Substitutions in a minibinder against a Bacteroidota thioredoxin

Target, thioredoxin (possibly a single domain of the protein): MQNVFSYADFSQKMEGHDRVALLIHNPENEFSRCAFRSITEALHLSQTISVFIADVSQVRDIHSVYRIENEPSLLLFVKGELVNVVEGCHESDYFKAMMDHGLSGKN

Starting binder, 87 residues: MAFFRGLFDEEAKKVRKIFHEVTEEAAELKKELRKGGYSKGEREAAIEAKLQELKELISSQPISDEDKEELKDYAEELMEEIEEELS

Predicted structure:
């Protein structure tokens, strides 16, 4: 997972990618650490999406843009548009399926 | 699919909630079947039973027929992926 340091940083890094995920992460939160591990495992199972991470201790301007209320939150983007939000910790198979299918656009 | 119409669209929220639930059920089934102790026939039967359960759940929802069909197609895709990964 690649770190972002602001909304502007994320927006720039998201350019050139059709499918992107952003994890809103709080390393002090047990559920956020749980989700981080499960998403990391899911990435070993899937290589179809770029995943970025925003540490809430250092990045707060993203929350208001996307109305994020909780950590962890995995934000799923298609062509720069936020289309899905997954909250909390889940099994790695769940996150894999979300990254594989939660970004399915119309063909 | 209808669940991509906008994050805050109230009808899209209903569809996304069902989409998340279908995804959770499939992930749980895959985890259970991965443990082993099931014959090929038992796995196929469990997958088919889950698919029918999900189709009934979807059919009961207060959403459009188009959205129901898309969610049923998604459930079918997930079940096929489970069969493929565990074969």
């Amino acid at each position: 997972m690649q770190n972002v340091f602001s909304y502007a940083d994320f927006s720039q890094k998201m350019e050139g990618h059709d499918r992107v995920a952003l994890l809103i992460h709080n390393p002090e939160n047990e559920f956020s650490r749980c989700a981080f591990r499960s998403i990391t495992e899911a990435l070993h199972l899937s290589q179809t999406i770029s995943v970025f991470i925003a540490d809430v201790s250092q990045v707060r301007d993203i929350h208001s843009v996307y109305r994020i209320e909780n950590e962890p939150s995995l934000l799923l983007f298609v062509k720069g548009e936020l289309v899905n939000v997954v909250e909390g910790c889940h099994e790695s198979d769940y996150f894999k399926a979300m990254m594989d299918h939660g970004l399915s656009g119309k063909n | 699919m209808a669940f991509f119409r906008g994050l805050f669209d109230e009808e899209a929220k209903k569809v996304r909630k069902i989409f998340h639930e279908v995804t959770e059920e499939a992930a749980e089934l895959k985890k259970e079947l991965r443990k082993g102790g099931y014959s090929k026939g038992e796995r196929e039967a469990a997958i088919e039973a889950k698919l029918q359960e999900l189709k009934e759940l979807i059919s009961s929802q207060p959403i459009s027929d188009e959205d129901k069909e898309e969610l049923k197609d998604y459930a079918e895709e997930l079940m096929e992926e489970i069969e493929e990964e565990l074969s």

The site spans target strand residues E81 to V85, a helical face running from D93 to G102, and nearby Y66, R67, E91, S104 and K106. The binder meets it with helices 1, 2 and 4. Nothing here is measured: all structures and effects on binding are model predictions. Each trial is built on and compared with the current lead, initially the starting binder, and substitutions always refer to the binder.

Trial 1 logs F8D/H20Y. Predicted affinity: much worse. F8 in helix 1 lies against target R67, while H20 in helix 2 hydrogen-bonds to target N84 and touches M98. The variant cannot be placed reliably, so its contacts are unknown. Losing the phenyl ring or crowding position 20 could be responsible.

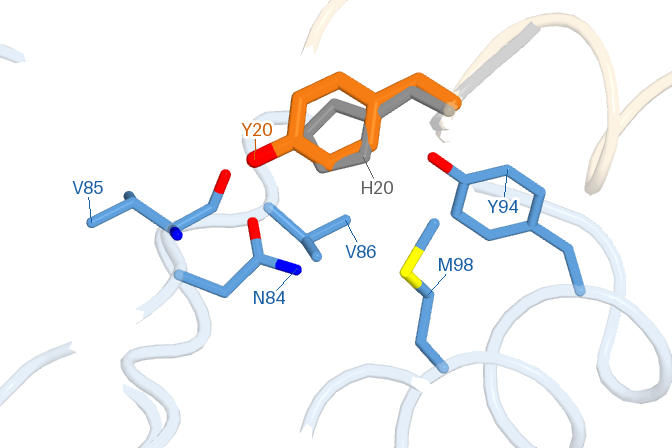
H20Y overlaid on the lead's pose, with the old side chain gray, the new one orange, and target N84, V85, V86, Y94 and M98 blue. Throughout, dashed lines are the polar contacts of just the one model drawn; the description keeps to bonds found in a majority of the models.

In trial 2, the predicted affinity of T23M/R34Y comes out behind the current lead. On helix 2, T23 rests against target Y94 and M98, and R34 forms a salt bridge with target D93. The variant's position is uncertain, but tyrosine cannot supply that charge, and methionine may be too long for threonine's space.

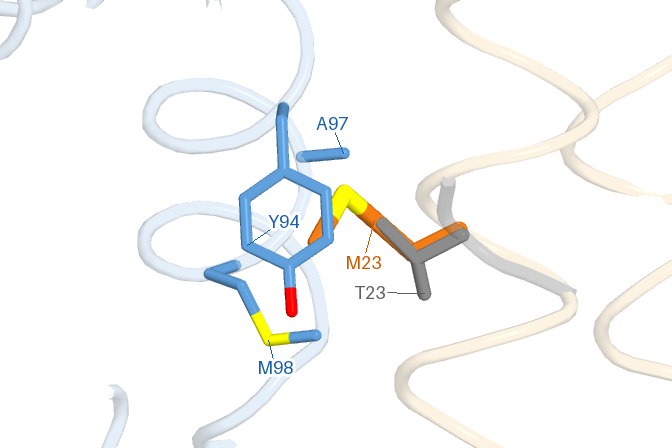
T23M overlaid on the lead's pose, near target Y94, A97 and M98.

With R34D/E81I in trial 3, the modelled complex seems far more loosely bound. No dependable pose emerges. Aspartate would bring a like charge toward target D93, and isoleucine cannot make the hydrogen bond from binder E81, in helix 4, to target H101.

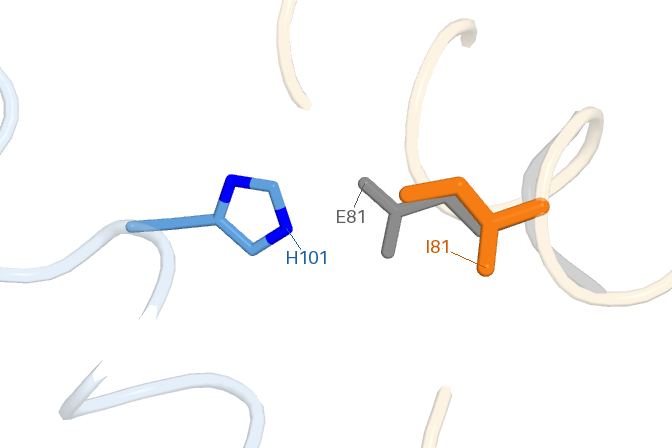
E81I overlaid on the lead's pose, beside target H101.

Trial 4 logs F4Y/E24I/R34K/E81N. Predicted affinity: sharply reduced. In the lead, F4 contacts target V83 and G102, and E24 hydrogen-bonds to target H90 while lying against Y94. Isoleucine cannot keep that bond, though lysine preserves the charge at 34. The variant's placement is unresolved, and no single substitution can be blamed.

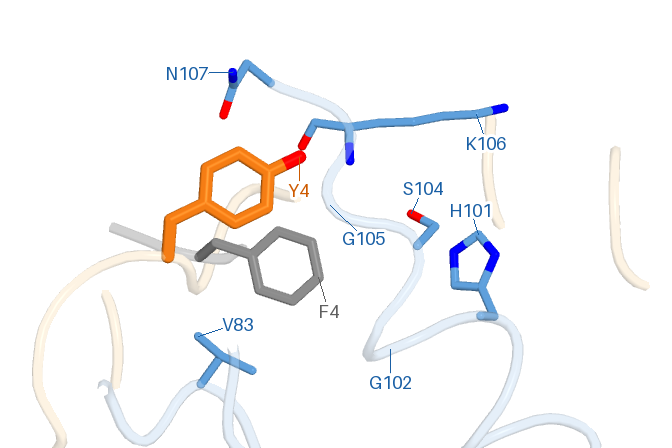
F4Y with target V83, H101, G102 and S104 to N107.

In trial 5, M1F/K31G/R34N/L78T comes out far behind in computed affinity. Binder M1 only grazes target S104 and K106, as L78 does target H101. The pose is unreliable, but removing the charges that pair K31 with target E91 and R34 with target D93 is a plausible cost. Glycine may also weaken helix 2.

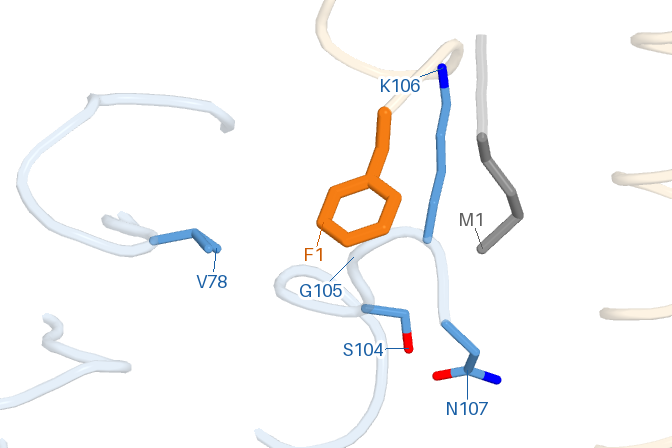
M1F overlaid on the lead's pose, near target V78 and S104 to N107.

With L7R/K30R in trial 6, the complex is predicted to be much more loosely bound. L7 sits on target strand residues L82, N84 and V85, and K30 pairs with target D93. The model cannot settle on an arrangement. K30R conserves charge, so putting arginine on the largely nonpolar strand patch is the likelier problem.

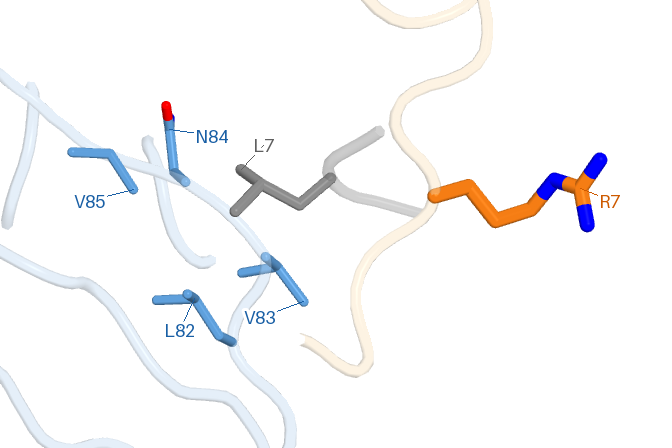
L7R overlaid on the lead's pose, along target L82 to V85.

Trial 7 logs F3M/T23M/E24V/K30I. Predicted affinity: worse. F3 has no stable target contact at this stage, and the variant has no trustworthy pose. Valine and isoleucine cannot reproduce the polar links from E24 to target H90 and from K30 to target D93, and methionine again lengthens position 23.

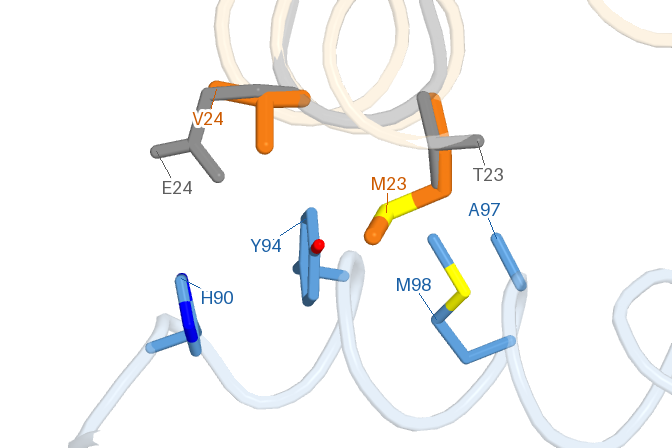
T23M and E24V overlaid on the lead's pose, with target H90, Y94, A97 and M98.

In trial 8, the predicted affinity of G6N/F19Q comes out far ahead, and this becomes the current lead. Position 6 makes no steady target contact before or after. F19 in helix 2 lay against target M98, H101 and G102, whereas Q19 hydrogen-bonds to target N84. Elsewhere, binder H20 reaches target V86, L78 settles against target H101, and binder E81 pairs with target K96, while L7 leaves target N84 and V85. The amide-to-amide bond may anchor the helix better than the ring did, though N6 could contribute indirectly.

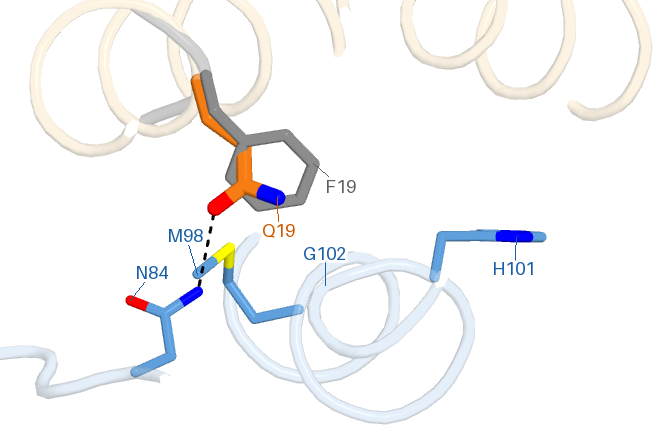
F19Q with target N84, M98, H101 and G102.

With T23A/A27L/E70P/L78F in trial 9, the modelled complex seems far more loosely bound. T23 and A27 flank target Y94, L78 meets target H101, and E70 only brushes target G105 and K106. The variant's pose is uncertain. Proline may disrupt helix 4, and the size changes at 23, 27 and 78 may spoil the fit.

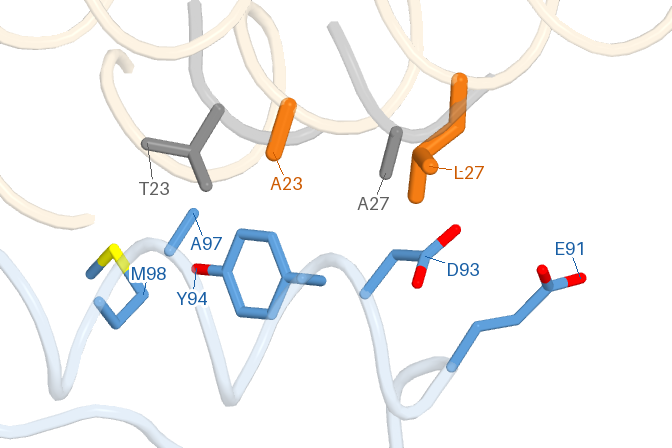
A27L and T23A with target E91, D93, Y94, A97 and M98.

Trial 10 logs E11P/H20E/E24D/L57F. Predicted affinity: much worse. H20 touches target N84, V86 and M98, and E24 reaches target H90 and Y94; their replacements cannot be located with confidence. E11 and L57 have no steady target contacts, but proline in helix 2 or extra bulk in helix 3 could disturb the fold.

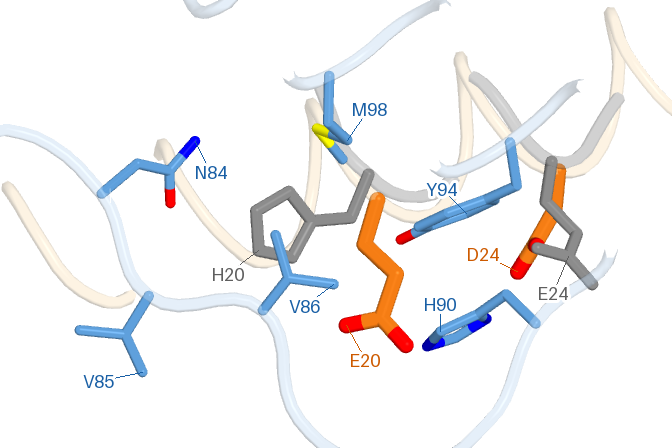
H20E and E24D with target N84 to V86, H90, Y94 and M98.

In trial 11, F3M/Y74F comes out far behind in predicted affinity. Position 3 has no lasting target contact either way, and F74 in helix 4 lies against target H101 as Y74 did. Binder R16 moves from target N84 to V85, Q19 gains target M98, and K31 loses its close packing with target E91. These small changes do not explain so large a drop.

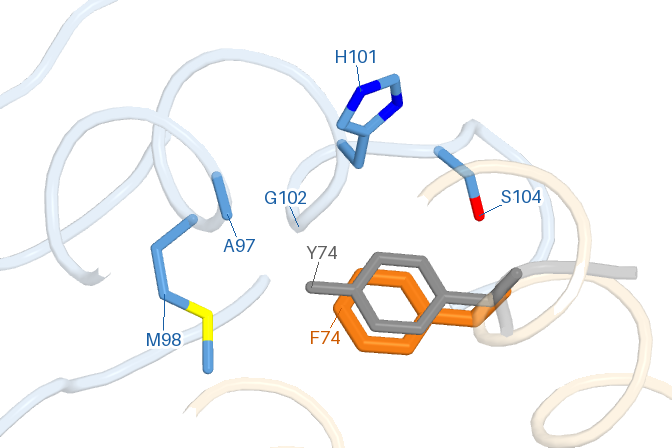
Y74F with target A97, M98, H101, G102 and S104.

With A27V/Y74F in trial 12, the modelled complex seems more tightly bound, and the variant becomes the current lead. V27 keeps alanine's contacts with target D93 and Y94, and F74 stays against target H101. The pose shifts: Q19 gains target M98, R16 leaves target N84, and H20 trades target N84 and V86 for a hydrogen bond and packing with Y94. Since trial 11 shares Y74F, the difference lies in adding A27V, keeping F3, or both. Valine may fill the space beside target Y94 better than alanine.

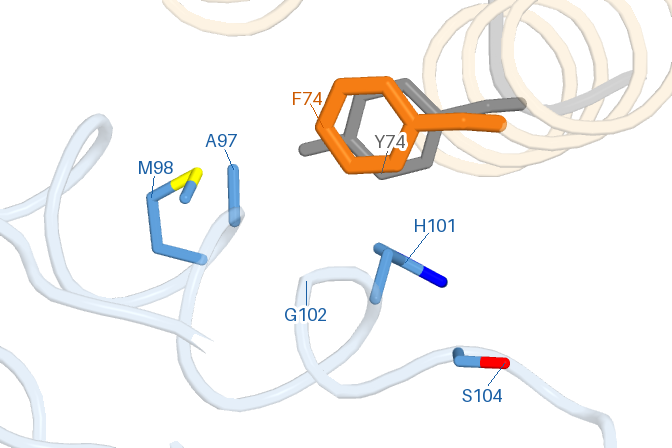
Y74F beside target A97, M98, H101, G102 and S104.

Trial 13 logs L7W/E28Y. Predicted affinity: sharply reduced. L7 contacts target L82 and V83, whereas W7 contacts L82 and V85. E28 sits near the like-charged target E91, and Y28 makes no steady contact. Relieving that repulsion would be expected to help, so the bulky indole fitting poorly on the strand is the more plausible cause.

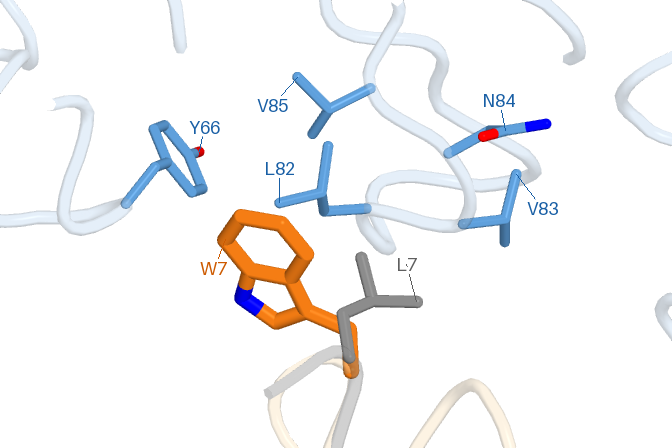
L7W with target Y66 and L82 to V85.

In trial 14, the computed affinity of E24D/L78K comes out far behind. E24 lies along target Y94, and L78 against target A97 and H101. The variant cannot be positioned reliably. Aspartate may be too short to cover the tyrosine, and lysine would put a charge into a nonpolar contact.

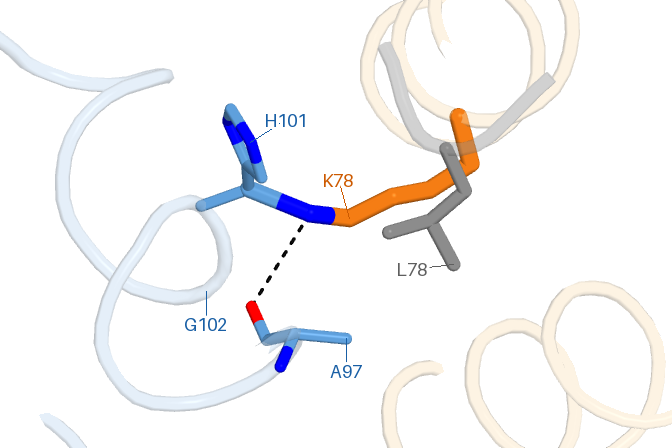
L78K with target A97, H101 and G102.

With F3W/E81K in trial 15, the complex is predicted to be far more loosely bound. F3 touches target V83 in this lead, a contact W3 does not hold. Binder E81 pairs with target K96 and hydrogen-bonds to H101, despite the nearby acidic D100. K81 loses both links and faces target K96 with a like charge. The pose shifts, H20 returns from target Y94 to N84, and E77 loses its packing on target H101. Charge reversal is a likely contributor.

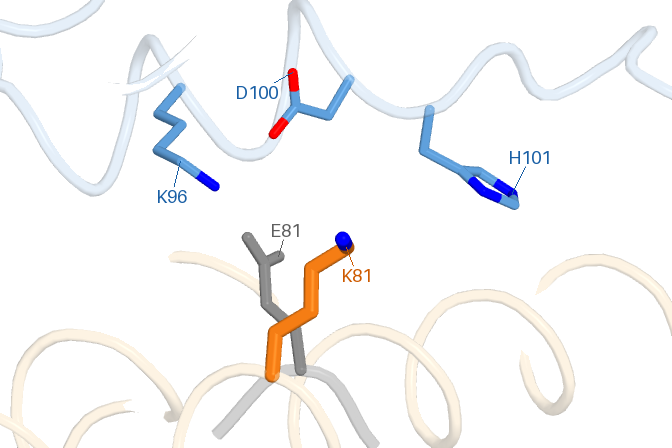
E81K with target K96, D100 and H101.

Trial 16 logs V15A/H20E/D73E/E81D. Predicted affinity: improved, making this the current lead. Positions 15 and 73 have no steady target contact before or after. E20 only brushes target Y94, giving up histidine's hydrogen bond. D81 loses the salt bridge to target K96 and remains near D100, but keeps the hydrogen bond to H101 and now also nestles against it. The shorter acid may fit that histidine better, though no substitution is isolated. H20E also appeared in trial 10, so it is tolerated in at least some settings.

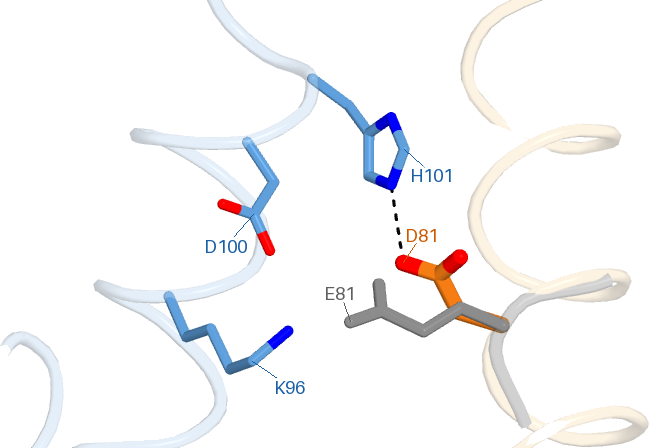
E81D with target K96, D100 and H101.

The best design overall carries G6N/V15A/F19Q/H20E/A27V/D73E/Y74F/E81D. It has a confidently modelled interface and is predicted to bind far better than the start.

Final binder: MAFFRNLFDEEAKKARKIQEEVTEEAVELKKELRKGGYSKGEREAAIEAKLQELKELISSQPISDEDKEELKEFAEELMEDIEEELS

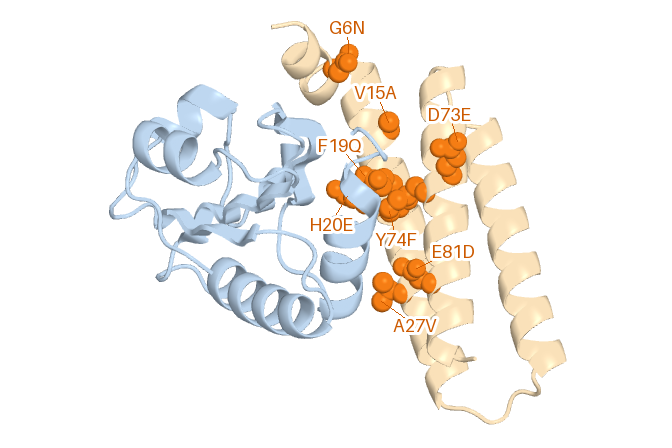
The final complex, with the target pale blue, the binder pale orange, and side chains that differ from the start as orange spheres.

The predictions favor nonpolar side chains on helix 1, with F3 against target E81, F4 against target Y66 and L82, L7 against target L82 and V83, and F8 against target R67. On helix 2, they favor glutamine at 19 to bond with target N84 and touch M98, then compact T23 and V27 with the longer E24 around target Y94. Positive K30, K31 and R34 complement target D93 and E91. Helix 4 surrounds target H101 with F74 and L78 for packing and the acids E77 and D81 for hydrogen bonds.

The predictions argue against arginine or tryptophan at 7, methionine at 23, aspartate at 24, lysine at 78, non-acidic residues at 81, replacing F3, removing helix 2's positive charges, and prolines within helices. All of these come from combined substitutions, so each warning is an inference.